Nanobody substitutions against a bacterial helix-turn-helix protein

The target was a bacterial helix-turn-helix protein, or possibly one domain of it, and the binder was a 115-residue nanobody (VHH).

Target sequence: MPSTNANKIERSELFNTLFSEAEERNEFHAAGVKIEIAEQIFRMMEKRNMTQADLARKLGKNRAYVSKILKGNTNFTIETLVLIARSLEAEWDFQLVTSC

Starting nanobody: QVQLVESGGALVQPGGSLRLSCAASGFTFDDYLMRWYRQAPGKEREWVAGMYVPNGLTSYEDSVKGRFTISRDDARNTVYLQMNSLKPEDTAVYYCNVDSEDNYWGQGTQVTVSS

In silico complex, binder last:
Amino acid sequence: MPSTNANKIERSELFNTLFSEAEERNEFHAAGVKIEIAEQIFRMMEKRNMTQADLARKLGKNRAYVSKILKGNTNFTIETLVLIARSLEAEWDFQLVTSC
Amino acid sequence: QVQLVESGGALVQPGGSLRLSCAASGFTFDDYLMRWYRQAPGKEREWVAGMYVPNGLTSYEDSVKGRFTISRDDARNTVYLQMNSLKPEDTAVYYCNVDSEDNYWGQGTQVTVSS
Repeated sequence: MPSTNANKIERSELFNTLFSEAEERNEFHAAGVKIEIAEQIFRMMEKRNMTQADLARKLGKNRAYVSKILKGNTNFTIETLVLIARSLEAEWDFQLVTSC
Repeated sequence: QVQLVESGGALVQPGGSLRLSCAASGFTFDDYLMRWYRQAPGKEREWVAGMYVPNGLTSYEDSVKGRFTISRDDARNTVYLQMNSLKPEDTAVYYCNVDSEDNYWGQGTQVTVSS
């Protein structure tokens, strides 16, 4: 009786630990992608000689929204990424590549 | 009142180096873009480099990549432009710009690259 409960508890703790470690790795990689997206938006905005207010106006948003984008913590929808690219007269070129 | 003061412009020989400073005062912005522009005689003002100050993202115009480096000193509200391998075509008045709630410009500092 006690051993059955102990085994169930150990499996649950191991599962939660492995799940948490996998989640942390995904969050780390997602953070890198969010920063890269922000960097590409920033570089295109600079190439177009646009202020934050200029881009906000094209997006139908305020300047604070553009500042949020540039901070690099935004998890965009695909539709939002398309709108940003079109506002910058640009297109995304997504490619899935093999890991090292 | 917001003030931007550029300094460090000088006469240098081709291949030389200069560091420009842009000291900002009179504002406490959390997020802003800091940019360098330049204007040569008879030409339109052109963008040179930019930094999104909160996280340090940088971008450079193609002709200055690898030669110019934008950096900052948060404690002094100062942004720098390190210019190396200077060429005669880098001759211009260099302007600092802050893009925040409004746009602010400095008065400019002259850089001359000549033999």

The site was mostly helical. On the target, one stretch supplied A38, E39, F42, R43, M45 and E46, a loop from N49 to T51 led into Q52, and R63, S67, L70 and K71 lay further along. Numbering is sequential along each chain, with no antibody scheme applied.

All structures and binding effects here were predicted by computer, and none was measured. Each candidate was compared with the parent, meaning the best design up to that point, and substitutions always refer to the nanobody.

1. Y52D/T58W, both in CDR2, ranked far worse than the starting design. The binder's Y52 had rested against target F42, L70 and K71 and hydrogen-bonded to the backbone of S67, while T58 only grazed target F42 and R43. The candidate could not be placed reliably on the target. Trading an aromatic ring for a short carboxylate probably suited this largely nonpolar patch poorly, but the bulky tryptophan could also have contributed.

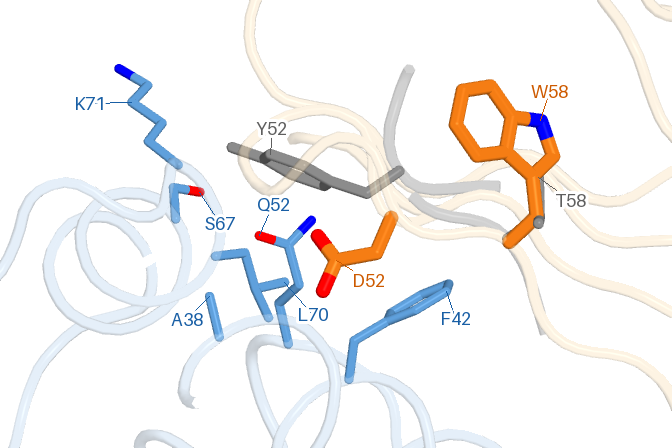
Y52D/T58W laid onto the parent's pose near target F42, S67, L70 and K71, with old side chains in gray, new ones in orange and target residues in blue. In every panel, a dashed line is a polar contact in that particular model; the discussion ignores those that don't recur across predictions.

2. L33K in CDR1 was predicted to impair binding. The leucine had been nestled against target F42, M45 and Q52, and with lysine no dependable binding pose emerged. A likely explanation was the cost of putting a charged amine, which needs water or a polar partner, among mostly hydrophobic neighbors.

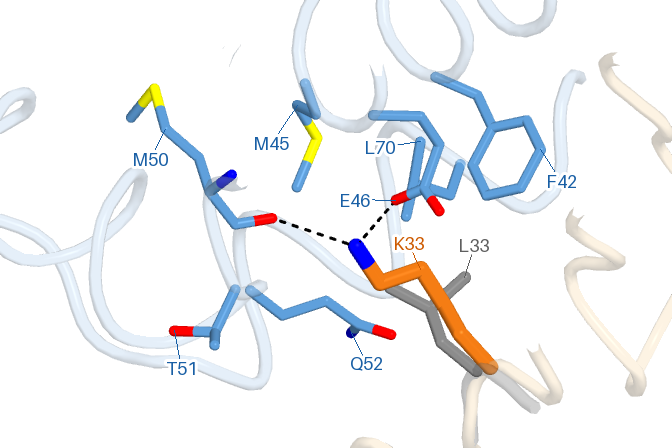
L33K with target F42, M45, Q52 and nearby residues.

3. The pair D31W/G50V was predicted to be highly damaging. D31 in CDR1 had formed salt bridges with target R63 and K71 and a hydrogen bond to S67, whereas G50 in CDR2 made only slight contact with target F42 and E46. The candidate's placement was uncertain. Tryptophan gave up the complementary charge and valine added bulk where there had been no side chain, so either could have been responsible.

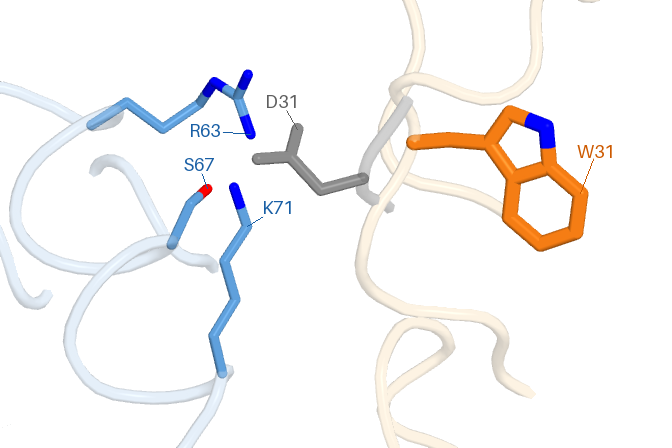
D31W beside target R63, S67 and K71, with the candidate laid onto the parent's pose.

4. D31P on its own ranked far worse. The aspartate's links to target R63, S67 and K71 gave way to a complex that could not be modelled with confidence. Proline has no charge to offer this basic patch, and it also restricts the backbone. The result suggested that D31 mattered, without separating its charge from its effect on loop shape.

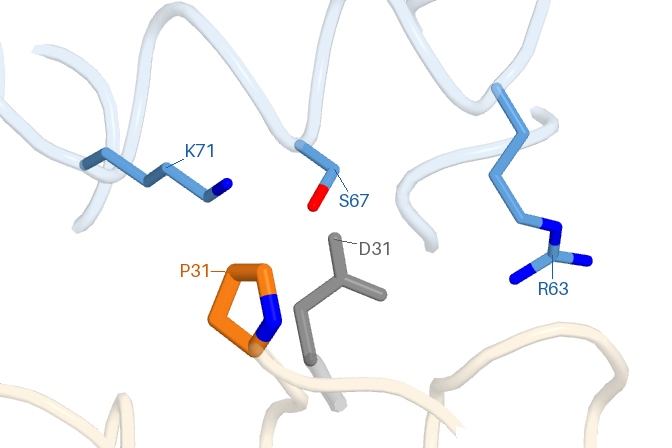
D31P with target R63, S67 and K71.

5. M51I in CDR2 was predicted to be tolerated, ranking about level with the parent. Methionine and isoleucine alike merely brushed target F42, so this side chain seemed to contribute little directly. The neighboring binder residue Y52 picked up a hydrogen bond to target S67, with no evident benefit. The substitution was not kept.

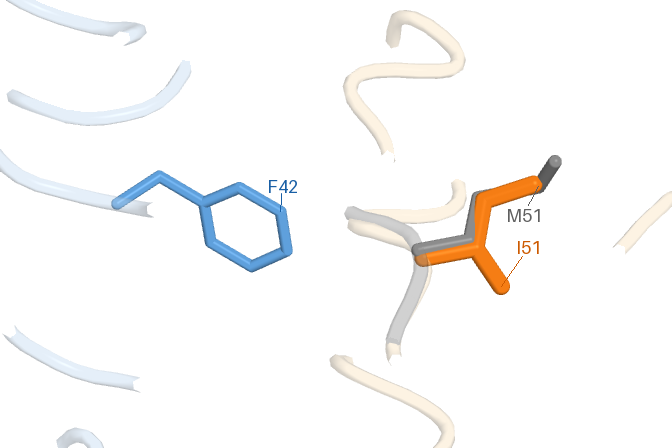
M51I next to target F42.

6. With G50M/L57I, both in CDR2, the ranking fell steeply. L57 had lain along the target helix at A38, E39 and F42, and G50 had sat at the margin of target F42 and E46. No trustworthy pose was found. Methionine may have crowded the space left by glycine, and isoleucine, which branches closer to the backbone than leucine, may have fitted the helix less well.

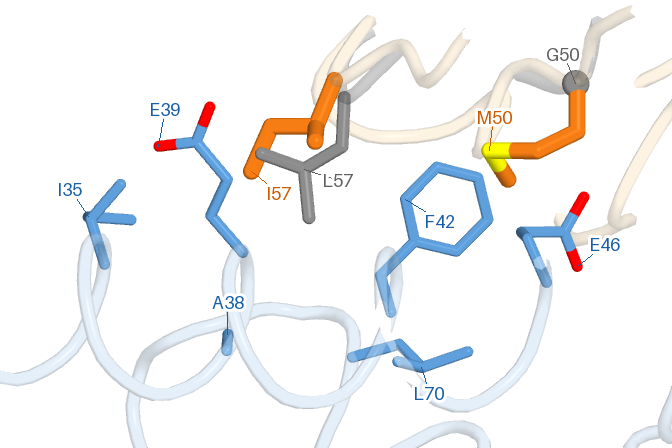
G50M/L57I laid onto the parent's pose, with target A38, E39, F42 and E46 among the residues drawn.

7. L57R ranked worse. Leucine's contacts with target A38, E39 and F42 had no clear counterpart, because the candidate's pose was unresolved. Arginine could in principle have paired with target E39, but the outcome suggested that this spot was better served by a nonpolar side chain covering A38 and F42.

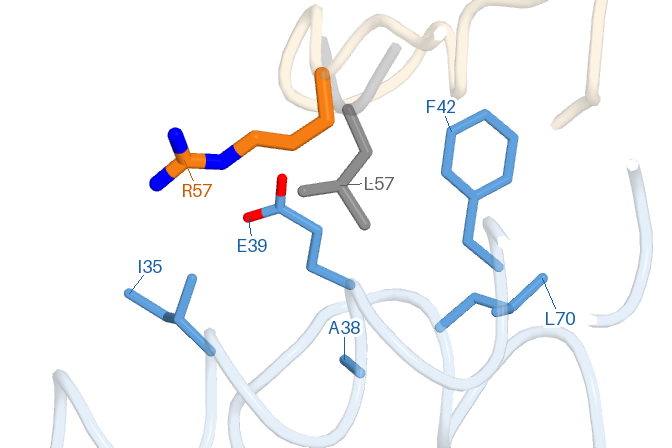
L57R with target A38, E39, F42 and their neighbors.

8. Y52F was predicted to improve binding. Removing the hydroxyl kept the ring against target F42, L70 and K71, and the hydrogen bond to the backbone of target S67 was replaced by close contact with that residue. The binder's D31 also adjusted, losing its salt bridge to target R63 while gaining a backbone hydrogen bond to Q52 and contact with S67. The ring thus appeared to be the useful part of tyrosine, and dropping the hydroxyl may have let its surroundings settle more closely. This candidate became the parent.

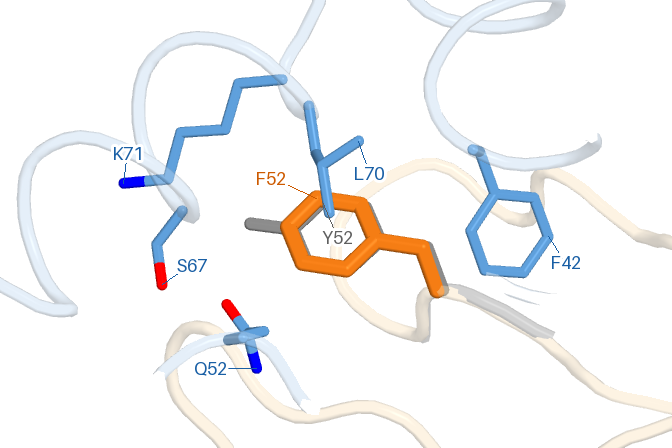
Y52F with target F42, Q52, S67, L70 and K71.

9. L33I ranked better than the Y52F parent. Leucine in that parent touched target F42 and Q52, and so did isoleucine, so the contacts did not explain the gain. A subtly better fit of the β-branched side chain was one possibility. Together with L33K, the result pointed to a medium-sized aliphatic residue here. L33I was carried forward alongside Y52F.

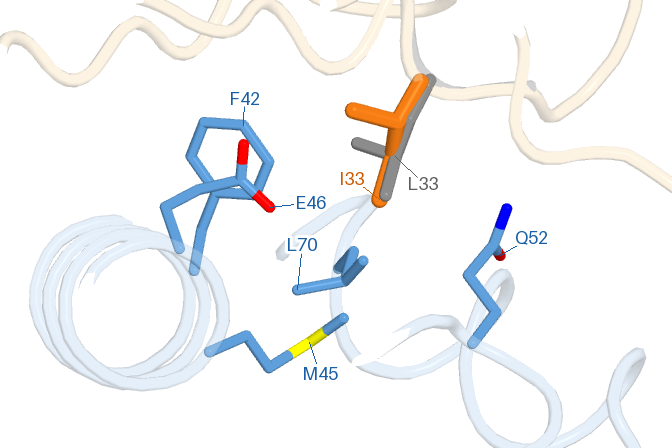
L33I with target F42, Q52 and surrounding residues.

10. R35W/G50T was predicted to impair binding severely. R35 in CDR1 had lain against target E46, formed a salt bridge with it and hydrogen-bonded to the backbone of target M50. The candidate lacked a reliable pose. Tryptophan could not supply that charge pairing, but threonine also filled space at binder position 50, close to the same glutamate, so the loss could not be assigned to either alone.

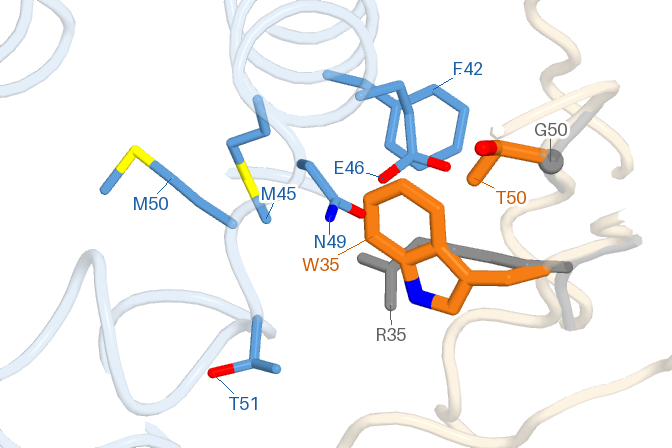
R35W/G50T laid onto the parent's pose near target F42, E46 and M50.

11. I33W/F52Y ranked far below the parent. I33 had contacted target F42 and Q52, and F52 had contacted target F42, S67, L70 and K71; after the change, the binding geometry was uncertain. Tyrosine at 52 had been compatible with a defined pose in the starting design, which made an oversized tryptophan at 33 the stronger suspect. Restoring the hydroxyl probably added to the loss.

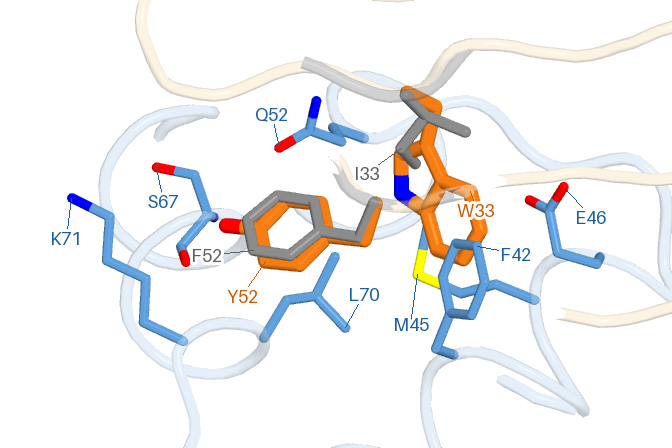
I33W/F52Y laid onto the parent's pose, with target F42, Q52, S67, L70 and K71 among the residues shown.

12. For G50K, the prediction was a large loss of binding. Glycine had only skimmed target F42 and E46, and lysine yielded no credible pose despite the nearby acid. This candidate isolated position 50, where valine, methionine and threonine had each appeared in pairs that ranked far worse. The simplest reading was that there was little room for a side chain, so glycine's sparse contacts had not signalled a free position.

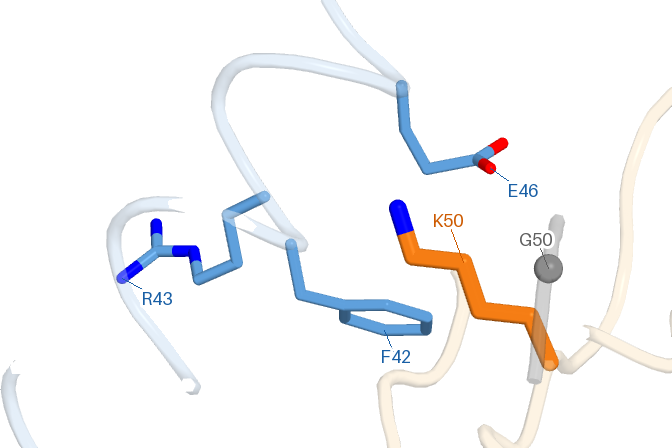
G50K with target F42, R43 and E46.

13. L57I/S59R in CDR2 was predicted to be strongly damaging. Isoleucine kept contact with target E39 and F42 but no longer reached A38. S59 had fitted against target F42, R43 and E46, whereas arginine lost E46 and brought its positive charge close to target R43. Repulsion and reduced coverage of the helix were both plausible causes.

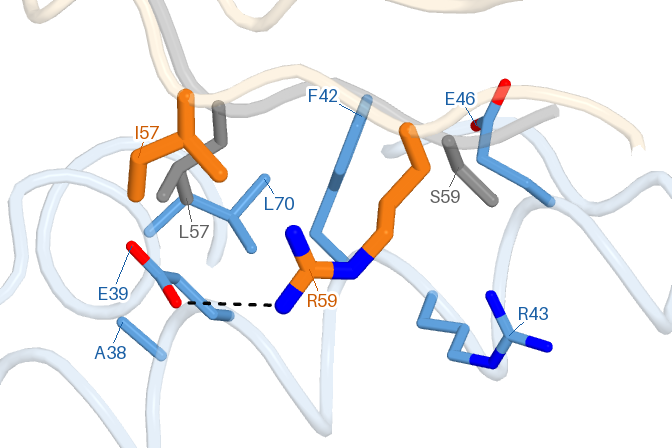
L57I/S59R with target A38, E39, F42, R43, E46 and L70.

14. R35K/D99S also ranked far worse. Lysine preserved the contact and salt bridge with target E46 but lost arginine's hydrogen bond to the backbone of target M50. In CDR3, D99 had sat against target T51 and Q52, hydrogen-bonding to Q52 through backbone atoms on both sides, while serine made only glancing contact with them. Keeping the salt bridge was therefore not enough. Both substitutions loosened the modelled hold on the target's M50 to Q52 segment, and their shares were unknown.

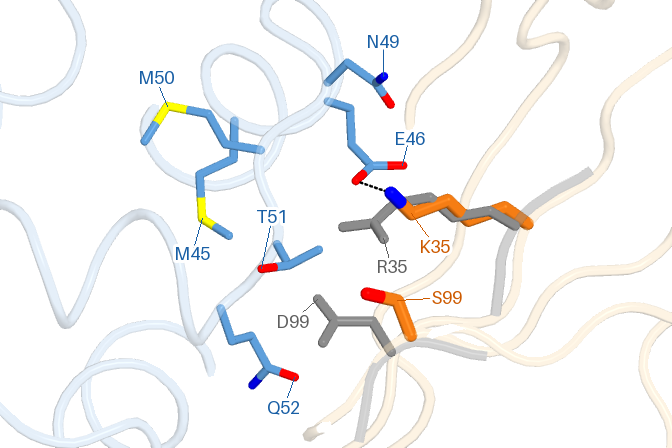
R35K/D99S with target E46, M50, T51, Q52 and adjacent residues.

15. Shortening the side chain with L57V was predicted to impair binding. Like isoleucine, valine touched target E39 and F42 but fell short of A38. Elsewhere in the binder, N55 lost its hydrogen bond to the backbone of target K71, and S59 lost contact with target R43. Reach at position 57 seemed to help seat the surrounding CDR2 loop.

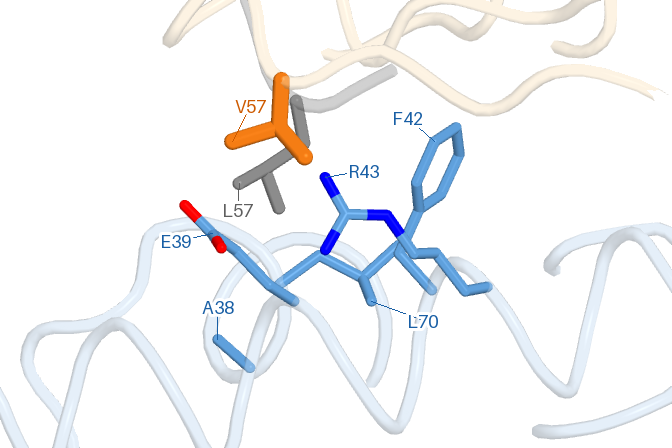
L57V with target A38, E39, F42, R43 and L70.

16. L57F/E101D was predicted to be advantageous. Phenylalanine retained leucine's contacts with target A38, E39 and F42 and extended to I35. In CDR3, shortening E101 to aspartate replaced a salt bridge with target R63 by a marginal contact, while the binder's S100 gained a backbone hydrogen bond to R63. Broader nonpolar coverage fitted the earlier results at position 57, but neither substitution was tested alone, so the credit belonged to the pair. Both went into the new parent.

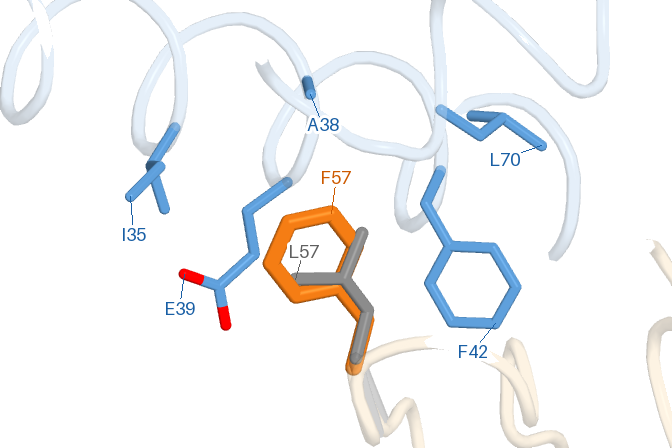
L57F with target I35, A38, E39, F42 and L70.

17. G56S in CDR2 ranked far worse. Neither glycine nor serine made steady contact with the target, yet the pose shifted, and the binder's D31 lost its backbone hydrogen bond to target Q52 and its contact with S67. The effect was presumably indirect. Glycine can adopt backbone angles that other residues disfavor, and the turn between binder N55 and F57 may have needed them.

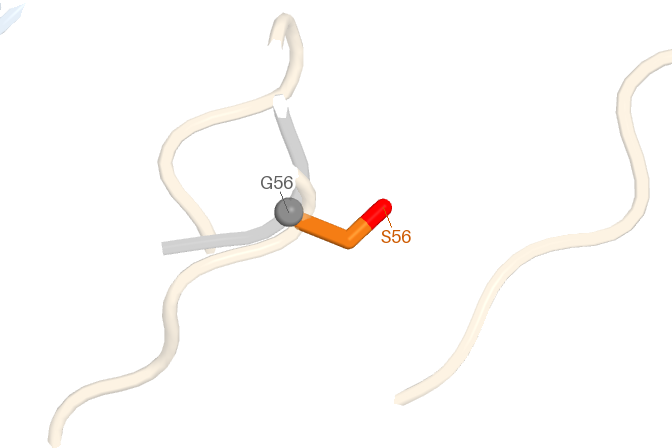
G56S with the parent laid onto the candidate's pose and no target residue close enough to be drawn.

The best design overall was candidate 16, which carried L33I/Y52F/L57F/E101D. It ranked far better than the starting nanobody, and its interface was predicted with confidence.

Final nanobody: QVQLVESGGALVQPGGSLRLSCAASGFTFDDYIMRWYRQAPGKEREWVAGMFVPNGFTSYEDSVKGRFTISRDDARNTVYLQMNSLKPEDTAVYYCNVDSDDNYWGQGTQVTVSS

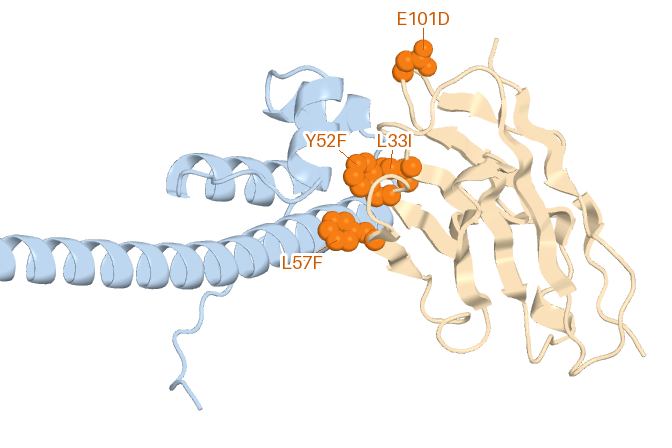
The whole final complex, with the target in pale blue, the binder in pale orange and the side chains that differ from the start as orange spheres.

Taken together, the predictions favored nonpolar side chains of the right shape around target F42. On the binder, that meant isoleucine at 33, phenylalanine at 52 against target L70 and K71, and a far-reaching hydrophobe at 57 covering target A38. Phenylalanine filled that last role in the best design, though it was tested only together with E101D.

Around this core, the favored designs kept their polar partners. Binder D31 paired with target K71, R35 engaged target E46 and the M50 backbone, and D99 held target T51 and Q52, although R35 and D99 were never changed singly. Framework Y37 and W47 hydrogen-bonded to target N49 and E46, N55 to the L70 and K71 backbone, and the backbones of T58 and S100 to target R43 and R63. The chemistry of these supporting contacts went largely untested.

The predictions favored keeping glycine at binder positions 50 and 56, despite their slight or absent contacts. They argued against positive charge at 33 or 57, valine at 57 and proline at 31. On weaker evidence from paired substitutions, they also disfavored aspartate at 52, tryptophan at 33, and arginine in place of the small S59 beside target R43.